The target is the DNA repair protein homolog YozK from Bacillus subtilis: MTDYSQFPRENILCVDMKSFYASVSAVAMGLNPLTCYLAVVGNTDRQGSVVLAASPALKKDFGIKTGSRLFEIPEDPRIYIVNPQMKLFIRVSTEITKLFYRFVPEKCVHTYSID

The starting binder is an antibody Fv, numbered sequentially along each chain: VH: QVQLQESGPGLVKPSETLSLTCTVSGFSVSDASWHWVRQAPGKGLEWLGVINKKGSTTYNTPFTSRLTISVDTSKNQFSLKLSSVTAADTAVYYCAREFYHVIDHWGQGTLVTVSS VL: EIVLTQSPDFQSVTPKEKVTITCRASQSVGIRLHWYQQKPDQSPKLLIKHANQLQSGIPSRFSGSGSGTDFTLTINSLEAEDAATYYCQQQFTLPVTFGQGTKLEIK

In silico complex, binder last:
């Protein structure tokens, strides 16, 4: 049994997977993931399509989050809508998880669903 | 799925008005910006103009005095009128959808010939 | 208006080879640069948006890079069906402008 009383509590990392896929897309596009307005949407041909991920700034300033509908996204010229790059998302998620395991025990790592 | 189809006369006489309609299916014409682009035989793509969701239009400079783009929401269509045509206006005309600064769907194109 | 200049105008290429097409903008367009494929007697088809974002349904052998004024479309292993004319297009500012096109033929 690992004694966790020795670990500083301030060393716990929390990764929000809802923003993560939007952040990966933003970085791939050369955008600032914290300040850009970006939504990941699978099917832009249907106004009822679900936003799969939204950048933090898009949520803060426009109220668009995972589960929002495409028709809720305003036509602001600063907003990007991109298709999901699932192979890239899985690859990056895997590398980040491997990075965490180099610094903390496996049972100290918690992952969120993008749902 | 979004589909765009151009329709209109394939032959127009010089000095008359070229009139085309784009019929949109699988998507509301009210929910995007709509472009017209043309391509003369053997040549590249030439942008004509756009109408946005608010009905505001912007036309390419050479066409500002001759071009009108309009929307008919009841028929889910948008239209092109190009007045005072000459042989230089002979081209394949495409309608296209813009969604968030990307032209992502095109019609099949329709050839319009300007000839006496 | 923003002029887009593609290079080369024409290229004859062996199947399975890597193809690179460049697009240079007369002023910065950020990442508002898109790539289209047009096969003979067909309408243009969107390949890549925002410089490097692959459109849904486009084969992964297509990729894009660049920002600002210098952009590249790459076809990593050319297939016979890729014989077409390729256009870059900017939508940073109106009027929308296209490059002059790059015609690819298969040897």
């Amino acid at each position: 049994m690992t004694d966790y009383s020795q670990f500083p509590r301030e060393n716990i990392l929390c990764v929000d997977m809802k923003s993560f896929y939007a952040s990966v897309s933003a970085v791939a596009m050369g955008l600032n993931p914290l300040t850009c307005y970006l939504a990941v949407v699978g099917n832009t041909d249907r106004q009822g399509s679900v936003v799969l991920a939204a950048s933090p700034a898009l949520k803060k300033d426009f109220g668009i989050k995972t589960g929002s509908r495409l028709f809720e996204i305003p036509e602001d010229p600063r907003i990007y809508i991109v298709n999901p790059q699932m192979k890239l998302f899985i690859r990056v998620s895997t590398e980040i998880t491997k990075l965490f395991y180099r610094f903390v025990p496996e049972k100290c790592v918690h992952t969120y669903s993008i749902d | 799925q979004v589909q765009l189809q151009e329709s209109g006369p394939g032959l127009v006489k010089p000095s008359e008005t070229l009139s085309l309609t784009c019929t949109v299916s699988g998507f509301s014409v009210s929910d995007a910006s709509w472009h017209w682009v043309r391509q003369a035989p053997g040549k590249g793509l030439e942008w004509l103009g756009v109408i946005n969701k608010k009905g505001s239009t912007t036309y390419n400079t050479p066409f500002t005095s001759r071009l009108t783009i309009s929307v008919d929401t009841s028929k889910n269509q948008f239209s092109l009128k190009l007045s005072s045509v000459t042989a230089a206006d002979t081209a394949v005309y495409y309608c296209a959808r813009e969604f968030y600064h990307v032209i992502d769907h095109w019609g099949q194109g329709t050839l319009v010939t300007v000839s006496s | 208006e923003i002029v887009l200049t593609q290079s080369p105008d024409f290229q004859s290429v062996t199947p399975k080879e890597k193809v690179t097409i460049t697009c240079r903008a007369s002023q910065s367009v950020g990442i508002r640069l898109h790539w289209y494929q047009q096969k003979p007697d067909q309408s243009p088809k969107l390949l890549i948006k925002h410089a490097n974002q692959l459109q849904s349904g486009i084969p992964s052998r297509f990729s894009g890079s660049g920002s600002g004024t210098d952009f590249t479309l790459t076809i990593n292993s050319l297939e016979a069906e890729d014989a077409a004319t390729y256009y870059c297009q900017q939508q940073f500012t109106l009027p929308v402008t296209f490059g002059q096109g790059t015609k690819l033929e298969i040897k």

The heavy chain meets the target's loop residues T44, D45 and Q47, along with a stretch from L70 to I81. The light chain covers target A28, M29 and L31, plus P77, Y80, V82 and N83. All structures here are modelled, so every effect on binding is a prediction rather than a measurement.

What does heavy-chain H101R do, replacing a histidine that rests against target P77? Predicted affinity is essentially unchanged, and the starting sequence remains the working design. Arginine lies against the same proline, suggesting that its length and charge add little here.

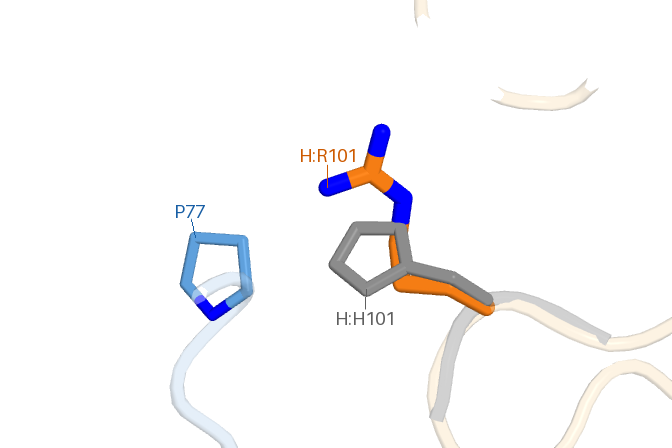
Heavy-chain H101R beside target P77, with the old side chain in gray, the new one in orange and target residues in blue. Here and below, any dashes link polar atoms that lie close in one sampled model; the discussion ignores those that don't recur across predictions.

What happens when heavy-chain D31G and F99L accompany light-chain R32V? D31 hydrogen-bonds to target Q47, F99 sits against target T44 and L70, and R32 touches target Y80 while bonding to the P77 backbone. This variant is a poorer predicted binder and is dropped. Glycine has no lasting contact, leucine and valine only graze the target, and the binder shifts position. Shrinking three contacting side chains probably removes too much support, though their separate effects are unknown.

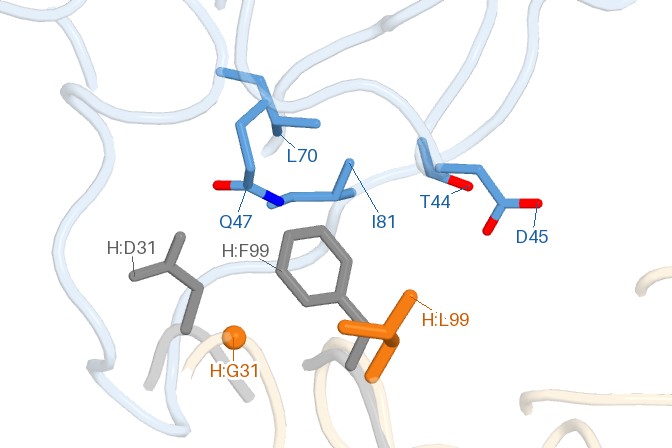
Heavy-chain F99L and D31G with target T44, D45, Q47, L70 and I81.

How do heavy-chain F27H, Y100I and H105N fare together? F27 touches target Q47, and H105 brushes target D45. Y100 nestles among target I73, P74, E75 and I81, hydrogen-bonding to the I73 backbone. The modelled interface deteriorates, so none is kept. H27 and N105 gain hydrogen bonds to target Q47 and D45 respectively, but isoleucine cannot make the tyrosine's bond, and heavy-chain R97 loses its salt bridge to target D45. The losses plausibly outweigh the gains.

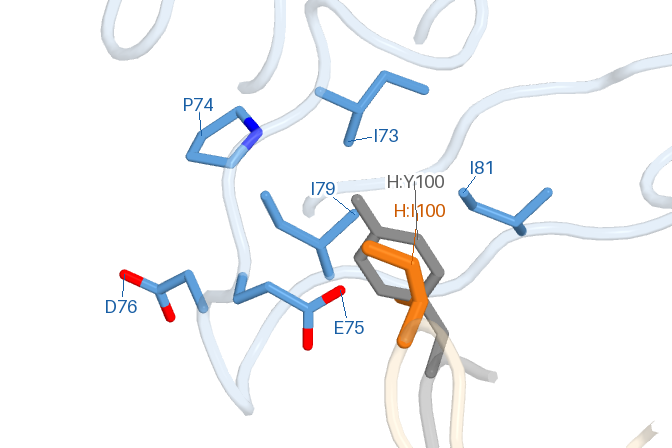
Heavy-chain Y100I with target I73, P74, E75, I79 and I81.

What about heavy-chain Y100F with light-chain Q53E? The first removes the hydroxyl from that same tyrosine, and the second replaces a glutamine lying against target M29 and V82. Predicted affinity decreases, and the working design stands. F100 keeps the ring contacts but loses the bond to target I73, while E53 reaches the target's N83 backbone and leaves M29. Either the missing hydroxyl or a charge beside nonpolar residues could be responsible.

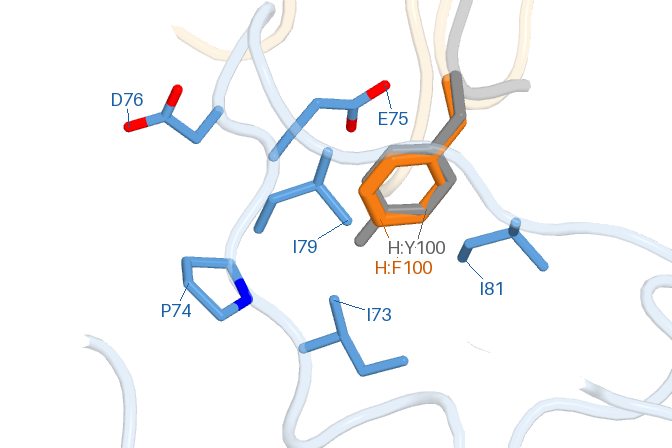
Heavy-chain Y100F among target I73, P74, E75, I79 and I81.

Does heavy-chain H101Q, another replacement for the histidine on target P77, make a difference? Predicted binding stays about level, and the substitution is not retained. Glutamine keeps the proline contact and adds a hydrogen bond to its backbone, which may do little more than replace a bond to water.

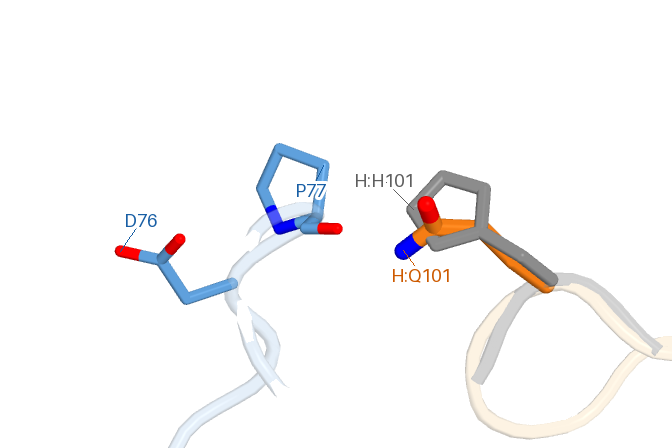
Heavy-chain H101Q near target D76 and P77.

What follows from heavy-chain R97Y with light-chain K49T? R97 forms the salt bridge with target D45, and K49, a framework residue, hydrogen-bonds to target N83. The modelled interface improves, making this the working design. Y97 lies against target D45 and bonds to the T44 backbone, while T49 has no stable partner. Heavy-chain Q1, V2 and F27 also gain contacts with target D45, so a closer fit around that loop may explain the pair's benefit.

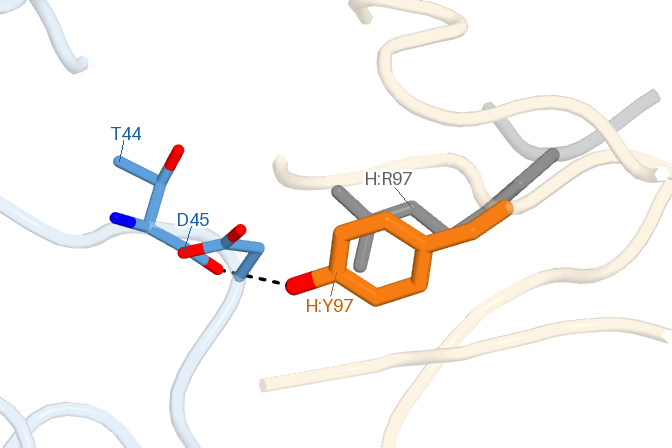
Heavy-chain R97Y beside target T44 and D45.

How does this design respond to light-chain Q53W, where the glutamine now touches only target M29? Predicted affinity increases, and the tryptophan is carried forward. It spreads across target S25, M29, V82, Q85 and L88 and hydrogen-bonds to N83, including its backbone. The broad indole ring seems suited to this partly nonpolar patch, covering it while still offering a hydrogen-bond donor.

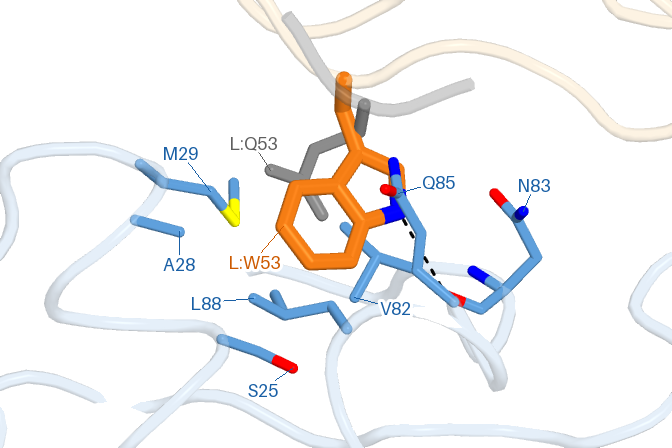
Light-chain Q53W with target S25, M29, V82, N83, Q85 and L88.

What if heavy-chain Y97R and light-chain T49K restore the original residues, alongside heavy-chain H101R? At this point Y97 bonds to the target's T44 backbone, T49 has no lasting contact, and H101 skims target D76, P77 and I79. The variant is a better predicted binder and becomes the working design. R97 keeps the backbone bond and regains the salt bridge with target D45, K49 again reaches target N83, and R101 merely brushes target P77. The restored polar contacts may account for the gain. However, the opposite changes at 97 and 49 helped before W53 was present, so context may matter, and no single substitution can take the credit.

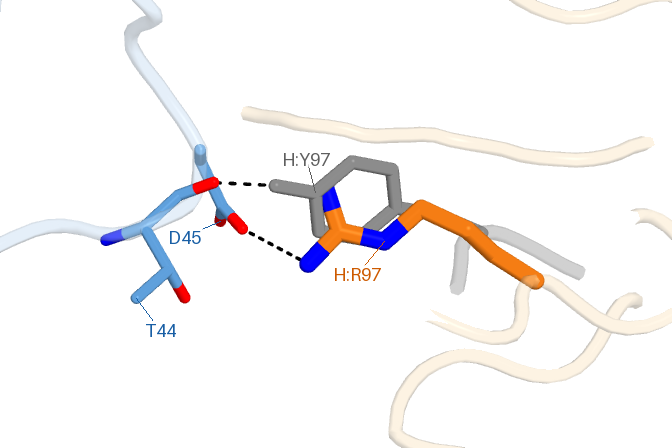
Heavy-chain Y97R beside target T44 and D45.

What comes of pairing heavy-chain F99S with light-chain I31Y? F99 rests on target T44 and L70, and I31 on target M29, L31 and Y80. The pair is predicted to diminish binding and is set aside. Serine makes no persistent contact, while Y31 trades target M29 for contact and a hydrogen bond with the G30 backbone. Losing the phenyl ring is a plausible cause, consistent with the variant containing F99L, but neither isolates it.

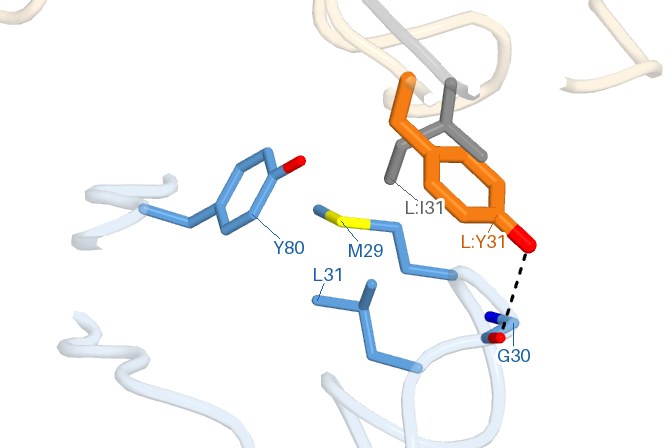
Light-chain I31Y with target M29, G30, L31 and Y80.

How does heavy-chain Y100W perform with light-chain I31M and W53Y? Y100 now bonds to the target's I73 and P74 backbones, I31 touches target M29, L31 and Y80, and W53 covers the patch around target V82. Predicted affinity decreases sharply, and the working design is unchanged. W100 makes neither backbone bond, M31 loses target L31, and Y53 no longer reaches target S25 or L88. Weakening the hold of both chains at once may explain the size of the drop.

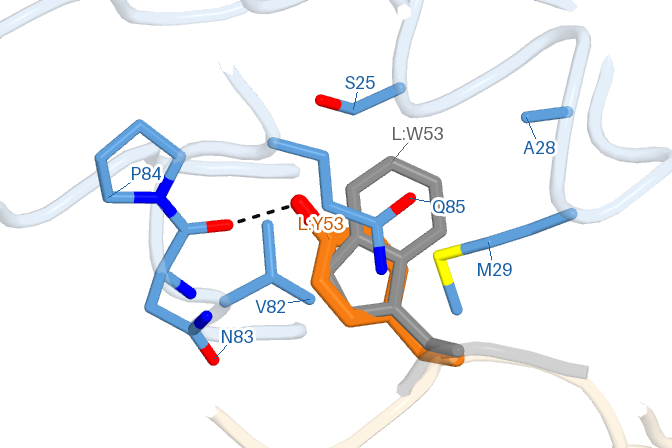
Light-chain W53Y with target S25, M29, V82, N83 and Q85.

What is the effect of heavy-chain F27S and H105N? F27 lies against target D45 and Q47, and H105 now hydrogen-bonds to that aspartate. Predicted affinity hardly moves, and neither substitution is adopted. S27 only grazes target D45 and N105 has no steady partner, but heavy-chain Q1 and V2 gain contacts with the same loop, perhaps compensating.

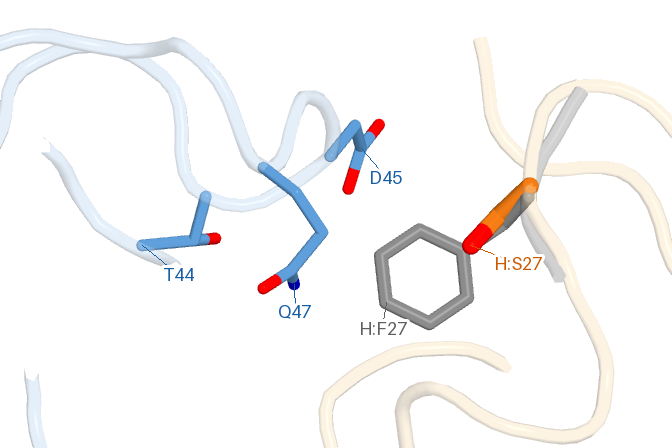
Heavy-chain F27S near target T44, D45 and Q47.

What does heavy-chain Y100W do alone, replacing the tyrosine bonded to the target's I73 and P74 backbones? It gives a poorer predicted binder, so tyrosine stays. Tryptophan contacts target I73, P74, E75, I79 and I81, yet both hydrogen bonds disappear, as does the one from heavy-chain R97 to target T44. More aromatic surface apparently cannot make up for a well-placed hydroxyl.

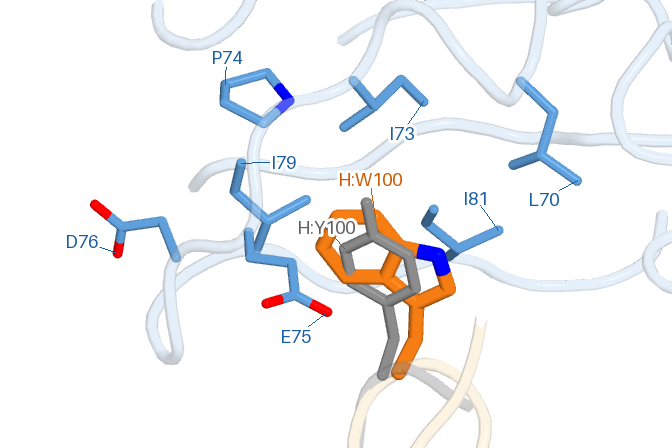
Heavy-chain Y100W among target I73, P74, E75, I79 and I81.

Does reversing a charge with heavy-chain D31R matter, where the aspartate touches target Q47? Modelled binding is much the same, and aspartate is retained. Arginine contacts target Q47 and F71, hydrogen-bonding to the former and to the backbone of the latter. These added contacts do not explain the flat result.

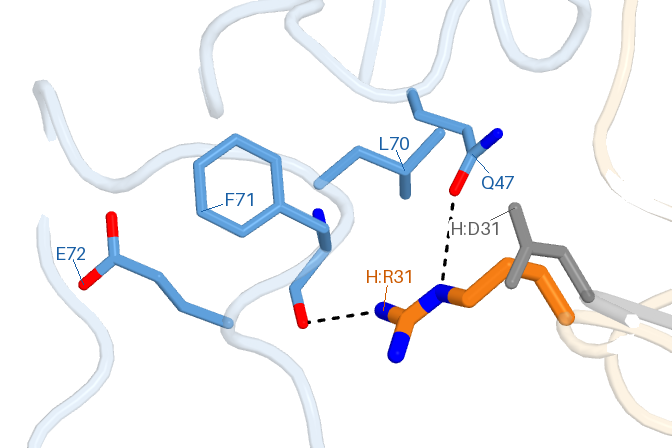
Heavy-chain D31R with target Q47, L70, F71 and E72.

What happens with heavy-chain Y100N and light-chain W53Q? Amides replace both the tyrosine bonded to target I73 and P74 and the tryptophan spanning target S25, M29, V82, Q85 and L88. The modelled interface deteriorates greatly, and the variant is discarded. N100 bonds instead to the target's I79 and I81 backbones, while Q53 touches only target M29. Both substitutions probably contribute, given the earlier single changes at these positions.

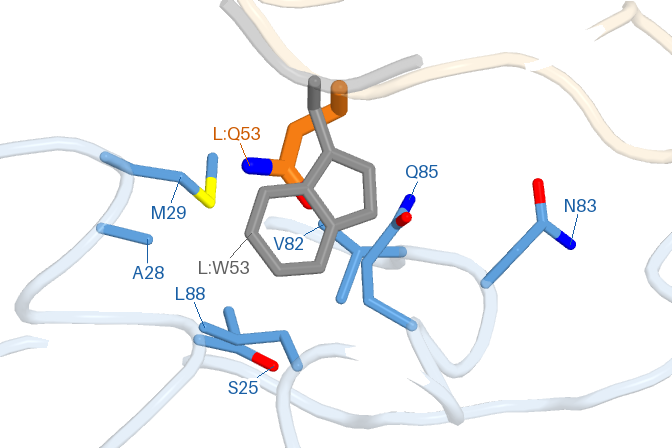
Light-chain W53Q with target S25, M29, V82, N83, Q85 and L88.

The best design overall differs from the start only by heavy-chain H101R and light-chain Q53W. It is a far better predicted binder than the starting antibody, with a confidently modelled interface.

Its sequence is: VH: QVQLQESGPGLVKPSETLSLTCTVSGFSVSDASWHWVRQAPGKGLEWLGVINKKGSTTYNTPFTSRLTISVDTSKNQFSLKLSSVTAADTAVYYCAREFYRVIDHWGQGTLVTVSS VL: EIVLTQSPDFQSVTPKEKVTITCRASQSVGIRLHWYQQKPDQSPKLLIKHANWLQSGIPSRFSGSGSGTDFTLTINSLEAEDAATYYCQQQFTLPVTFGQGTKLEIK

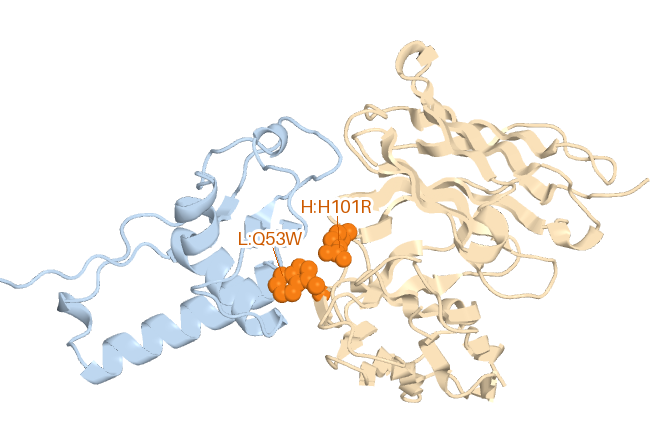
The final complex, with the target in pale blue, the binder in pale orange and the side chains that differ from the start as orange spheres.

Against YozK, the predictions favor two particular aromatic residues: tryptophan at light-chain 53, covering the patch around target M29, V82 and L88, and tyrosine at heavy-chain 100, bonding to the target backbone at I73 and P74. Less directly, they support phenylalanine at heavy-chain 99 against target T44 and L70 and, with W53 present, arginine at heavy-chain 97 and lysine at light-chain 49 for target D45 and N83. Heavy-chain 27, 31, 101 and 105 appear more tolerant, and extra hydrogen bonds at 31 or 101 bring no clear predicted gain. The models argue against shrinking the central aromatic side chains or giving up the tyrosine's hydroxyl, even for a larger ring.